The binder covers a largely helical face of the OTU domain from the Turnip yellow mosaic virus non-structural replication polyprotein, where nonpolar side chains lie beside an exposed loop and a pair of glutamates. It is a 76-residue minibinder that lays two helices across this surface. All structures here are computed, and every verdict on binding is a prediction from the modeled interface rather than a measurement.

Target sequence: SSQLLPAPLTNDPTAIGPVLPFEELHPRRYPENTATFLTRLRSLPSNHLPQPTLNCLLSAVSDQTKVSEEHLWESLQTILPDSQLSNEETNTLGLSTEHLTALAHLYNFQATVYSDRGPILFGPSDTIKRIDITHTTGPPSHFSPGKRLLGS

Starting binder: SEREIREFREIQEAMLANIRRMMREGVSRRRVEQRWDAFKLMLKFFVTSKEQQRMYNEFVAKVDRMIEEFFRRRGQ

Folding the sequences together gives this model.
């Protein structure tokens, strides 16, 4: 029973903006399955990838969870292939909500991302721990820690 | 289940081998500890029974001692 529950379909109606439908992403469990995880562990190099220079997502999660950016980055490297962590997109746009979802499952929290379109939930719904992150649409797209009140 | 216990041990062995390789290759204590912290977190996802909890606790104690002893002998 290594399978985690799929990403939550629930919304948090306590957000101060208009209620938006959850975007139903393909449910993901991290790690995806035992065989894939074992393959990753056996091939994981002793040296790690350098952190992305555009690290605002890591900084925001670090602020809200009190886990260092270095620990967060190492954790992502244990479960995600290098191609998802170091590519043209991550180098030019930074880490994305897919990375946030992975961290949410690894560290067992649910994140509320406050965007121009209102709050969106990421991560498992059966957790006690909640964090808040503000997303400002670009250019460039930016993540910062904490809640941004709409219309205030 | 018996399959889940076998898989749990297999994951532990893969993690241990990885940490040992880092240490043999001269990776710094800080980096070894960062990876070990991530491994401990990941391993918790597979603990679903009291037996696995005991196996987890024993494994963590074993690896903690191994890392401490290795770096103590090297003055780190």
């Amino acid at each position: 029973s290594s399978q985690l529950l799929p990403a939550p379909l629930t919304n948090d109606p306590t957000a101060i903006g208009p209620v938006l439908p959850f975007e139903e992403l393909h449910p993901r469990r991290y790690p995806e399955n035992t065989a894939t995880f074992l393959t990753r562990l056996r091939s994981l190099p002793s040296n790690h990838l350098p952190q992305p220079t555009l690290n605002c997502l890591l900084s925001a999660v670090s602020d809200q969870t009190k886990v260092s950016e270095e620990h967060l980055w190492e954790s992502l490297q244990t479960i995600l292939p290098d191609s998802q962590l170091s590519n043209e997109e991550t180098n030019t746009l930074g880490l994305s909500t897919e990375h946030l979802t992975a961290l949410a499952h690894l560290y067992n929290f649910q994140a509320t991302v406050y965007s121009d379109r209102g709050p969106i939930l990421f991560g498992p719904s059966d957790t006690i721990k909640r964090i808040d992150i503000t997303h400002t649409t670009g250019p460039p797209s930016h993540f910062s820690p904490g809640k941004r009140l709409l219309g205030s | 289940s018996e399959r889940e216990i076998r898989e749990f041990r297999e994951i532990q062995e893969a993690m241990l081998a990885n940490i040992r390789r880092m240490m043999r290759e001269g990776v710094s204590r800080r980096r070894v500890e960062q990876r070990w912290d991530a491994f401990k977190l990941m391993l918790k996802f597979f603990v679903t029974s009291k037996e696995q909890q005991r196996m987890y606790n024993e494994f963590v104690a074993k690896v903690d001692r191994m890392i401490e002893e290795f770096f103590r002998r090297r003055g780190q």

Each variant is built on the template, meaning the best design so far.

The first variant changes Met42 to Val and Phe45 to Asn in binder helix 2. Think of the pair as a slight upgrade to predicted binding, and as the new template. Val42 keeps the target's Pro31, Phe37 and Ile79 but loses Leu106, while Asn45 gives up the ring's packing against target Pro31, His105 and Leu106. Binder Phe46 picks up target Arg29, but the contacts do not readily explain the gain.

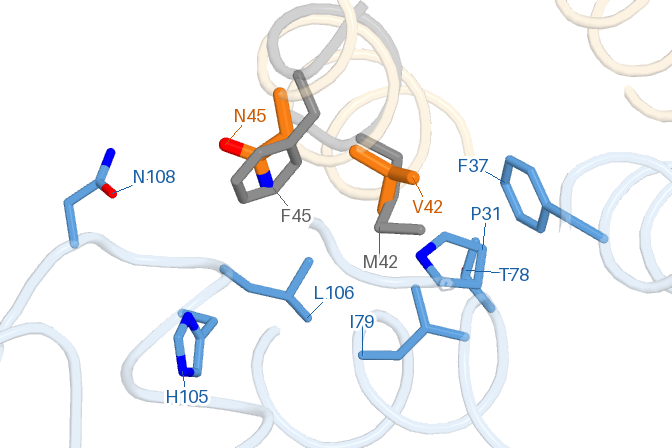
Met42 to Val and Phe45 to Asn, with old side chains gray, new ones orange, and target residues including Pro31, Phe37 and Leu106 blue. These views use one predicted model apiece and draw its polar contacts as dashes; some don't hold up in repeat predictions, and the text doesn't count them.

Next come Ile11 to Val and Ala14 to Thr in helix 1, with Asn45 to Lys. Owing to these substitutions, the modeled complex weakens greatly, and the template stands. Ile11 had rested on the target's Thr34, Phe37 and Leu38, and Ala14 on its Leu41. That nonpolar fit may be disturbed, but the variant cannot be placed reliably, and no single substitution can be blamed.

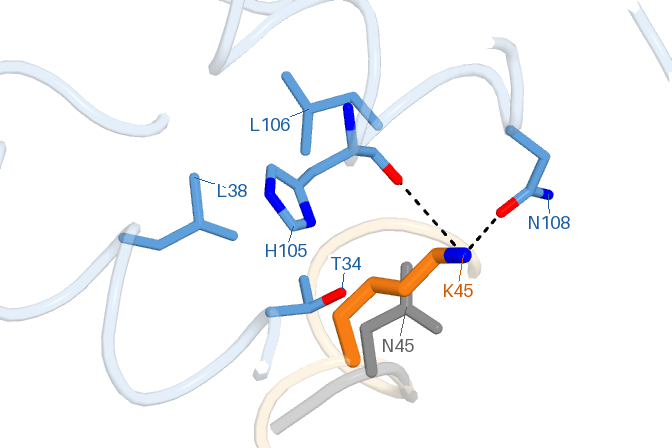
Asn45 to Lys, with the old binder overlaid on the new pose and target Thr34, Leu38, His105 and Leu106 drawn.

Per the model, combining Ala14 to Met, Met22 to Tyr and Arg31 to His probably lowers affinity sharply, so none is kept. In the template, Ala14 meets target Leu41, Met22 meets target Ser46, and Arg31 engages the target's His48 and Glu74. Added bulk or a lost salt bridge could be responsible, though there is no trustworthy pose to check.

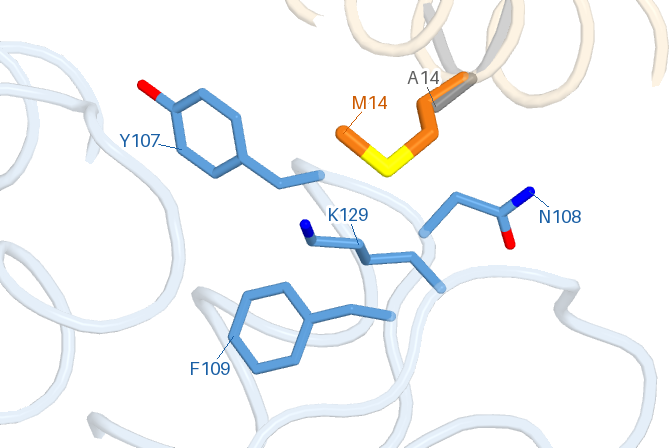
Ala14 to Met, with the old binder overlaid on the new pose and target Tyr107, Asn108, Phe109 and Lys129 drawn.

Set Glu25 to Asn, Arg31 to Asn and Gln34 to Lys against the template, and the predicted advantage stays with the template by a wide margin. Asn25 still hydrogen-bonds to target Ser46, and Lys34 pairs with target Glu70. Asn31, however, trades arginine's bonds to the target's His48 and Glu74 for contact with Leu49, and binder Asn18 and Arg21 each lose a hydrogen bond to the target backbone. These losses plausibly outweigh the new salt bridge.

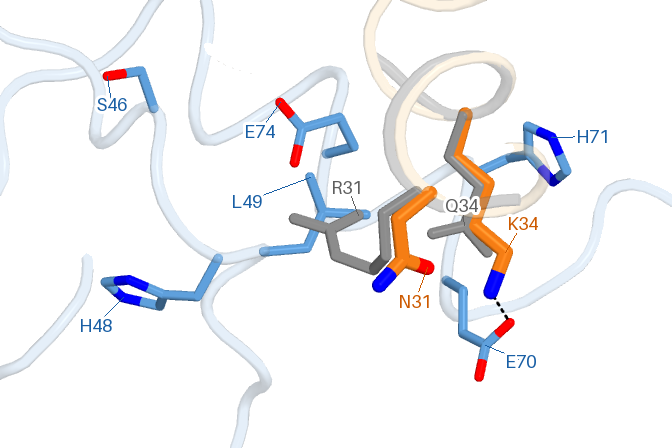
Gln34 to Lys and Arg31 to Asn, with target His48, Leu49, Glu70 and Glu74.

The Asn18 to Val variant, in helix 1, brings no real gain or loss in predicted binding and is set aside. The amide had hydrogen-bonded to the backbone of target Leu41 and Leu44, whereas valine only grazes that Leu41. New contacts elsewhere, including a salt bridge from binder Glu7 to target Arg29, may compensate.

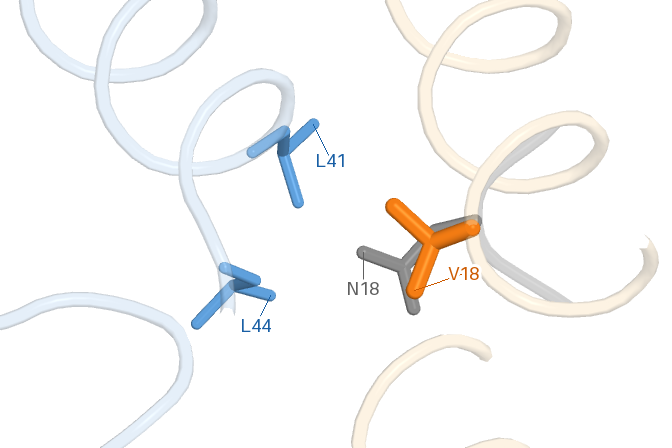
Asn18 to Val, with target Leu41 and Leu44.

Carrying Arg30 to Lys and Ala38 to Val in helix 2, the binder is essentially unchanged in predicted binding, so the template stays. Neither side chain at position 30 holds a steady contact. Val38 adds the target's His71 and Thr78 to the Glu74 and Ser75 that alanine touched, while binder Val42 exchanges target Ile79 for Leu106.

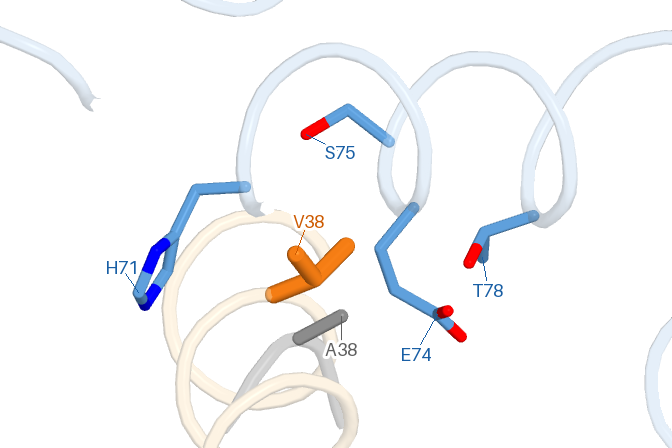
Ala38 to Val, with target His71, Glu74, Ser75 and Thr78.

Think of Ala38 to Val alone as neutral for predicted binding, again leaving the template in place. The larger side chain reaches target Thr78, but binder Val42 loses target Ile79, so the packing seems merely redistributed.

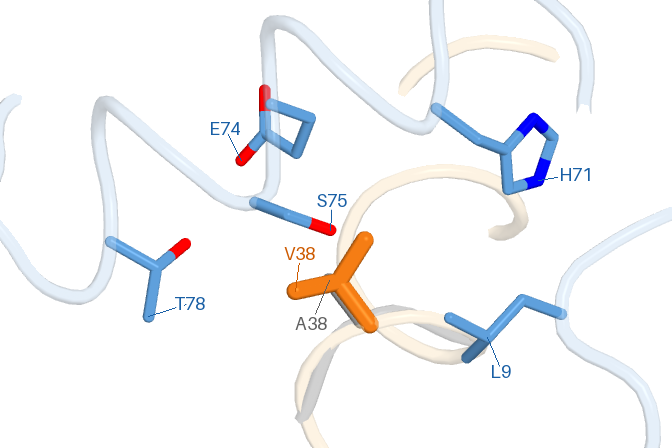
Ala38 to Val, with the old binder overlaid on the new pose and target Glu74, Ser75 and Thr78 drawn.

Arg30 to Lys and Ala38 to Val now return with binder Leu41 to Val. Owing to this combination, the modeled complex strengthens, and all three enter the template. Val41 touches the target's Leu106 and Tyr107 just as leucine did. Binder Val42 also reaches Leu106, and binder Asn45 hydrogen-bonds to its backbone. Since the other two substitutions were neutral together, Val41 makes the difference in this background, perhaps because a shorter side chain lets helix 2 settle more snugly.

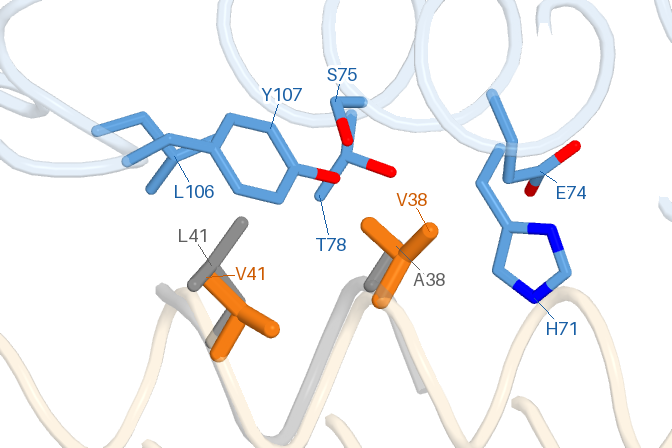
Ala38 to Val and Leu41 to Val, with target His71, Glu74, Leu106 and Tyr107.

Per the model, Ile11 to Leu probably lowers affinity, and isoleucine stays. Leucine keeps the target's Thr34 and Leu38 but misses Phe37, which also loses contact with binder Phe46. The two side chains are isomers, so the position of the branch likely matters for fitting against this ring.

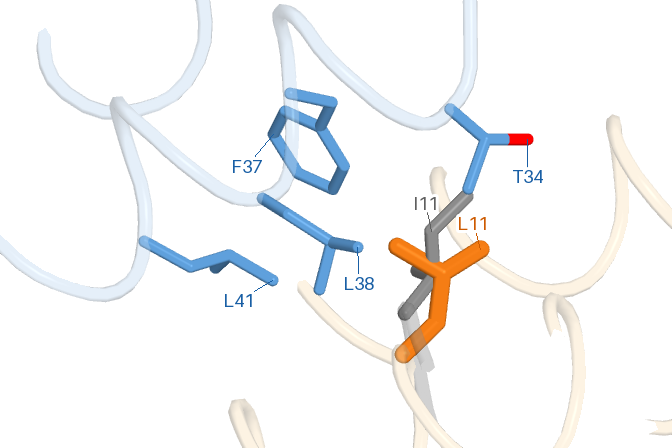
Ile11 to Leu, with target Thr34, Phe37, Leu38 and Leu41.

With Gln34 to Ile against the template, the predicted advantage goes to the variant, which takes over. Glutamine hydrogen-bonded to the backbone of target Glu70 and lay against Glu70 and His71. Isoleucine forfeits that bond but extends the packing to target Glu74, while binder Lys30 gains a salt bridge to Glu70. Even glutamates have nonpolar stems, which may explain why a hydrophobic residue suits this acidic patch.

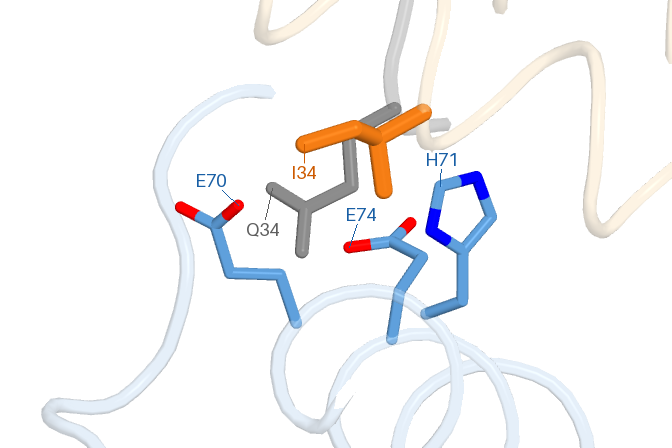
Gln34 to Ile, with target Glu70, His71 and Glu74.

The Val27 to Ser variant, in the loop between the two binder helices, is one to drop, with far worse predicted binding. Either residue only brushes target Ser46, so local contacts do not explain it. The pose shifts, however: binder Glu7 and Ile11 leave target Thr34, and binder Met15 leaves target Phe37. Valine may help hold the helices in position.

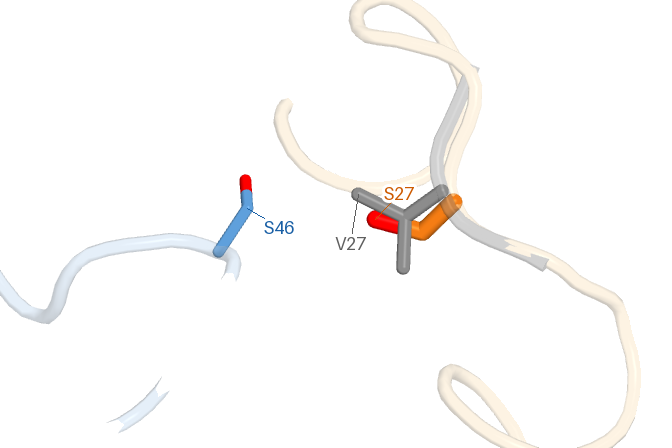
Val27 to Ser, with the old binder overlaid on the new pose and target Ser46 drawn.

Carrying Asn18 to Val and Val42 to Ala, the binder is expected to bind about as well as the template, which is retained. Val18 again lacks the backbone hydrogen bonds, and Ala42 keeps target Phe37 while losing Ile79 and Leu106. New links from binder Arg21 to target Ser46 and binder Arg31 to target Glu70 may offset this.

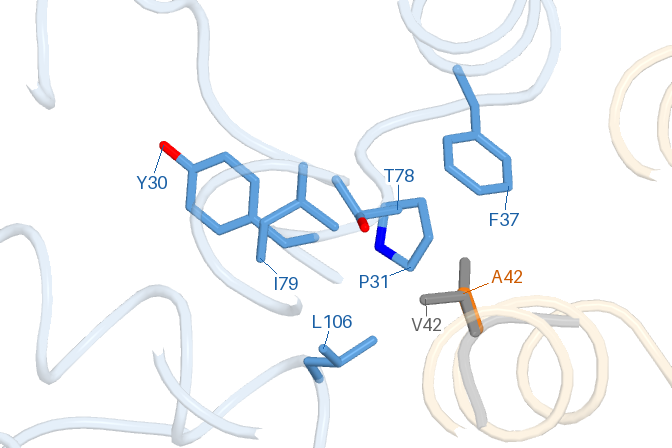
Val42 to Ala, with target Phe37, Ile79 and Leu106.

Think of Asn18 to Phe as a neutral substitution for predicted binding, and it is not carried forward. The ring lies against the target's Leu44 and Pro45, apparently replacing hydrogen bonds with packing, while binder Met15 and Met22 lose target Leu41 and Ser46, respectively.

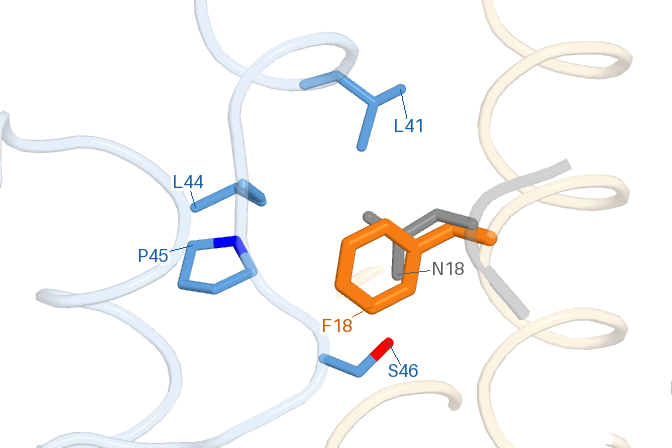
Asn18 to Phe, with target Leu41, Leu44, Pro45 and Ser46.

With Asn18 to Val and Val42 to Ile, the modeled complex holds about as before, and the template is unchanged. Val18 makes only glancing contact, while Ile42 adds the target's Pro31 and Thr78 to valine's partners. Alongside Val18, then, neither shrinking nor enlarging position 42 has much effect.

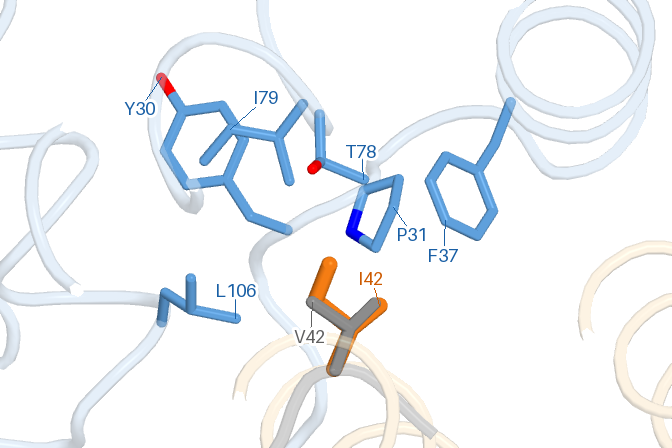
Val42 to Ile, with target Pro31, Phe37, Thr78, Ile79 and Leu106.

The best design overall is the Gln34 to Ile variant, predicted to bind far better than the start, with a confidently modeled interface. It also carries Arg30 to Lys, Ala38 to Val, Leu41 to Val, Met42 to Val and Phe45 to Asn.

Final binder: SEREIREFREIQEAMLANIRRMMREGVSRKRVEIRWDVFKVVLKNFVTSKEQQRMYNEFVAKVDRMIEEFFRRRGQ

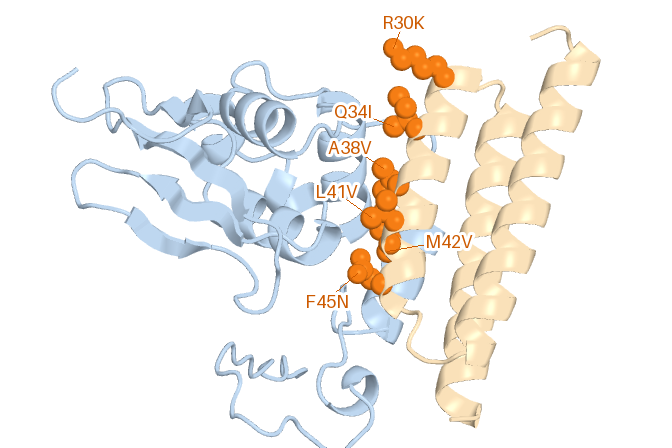
The final complex, with the target pale blue, the binder pale orange and side chains that differ from the start as orange spheres.

For this target, the predictions favor a nonpolar core, with binder Ile11, Ala14, Met15, Phe39 and Phe46 covering the patch around target Phe37, Leu38 and Leu41. Along helix 2 they favor compact, branched side chains: isoleucine at 34 against target Glu70, His71 and Glu74, and valine at 41 against target Leu106 and Tyr107. Binder Lys30, Arg31 and Arg35 supply positive partners for those glutamates, while positions 18, 38 and 42 tolerate some variety. The predictions argue against leucine at binder position 11 and serine at 27. They also suggest caution in enlarging Ala14 or replacing Arg31, although those substitutions were tested only in combinations.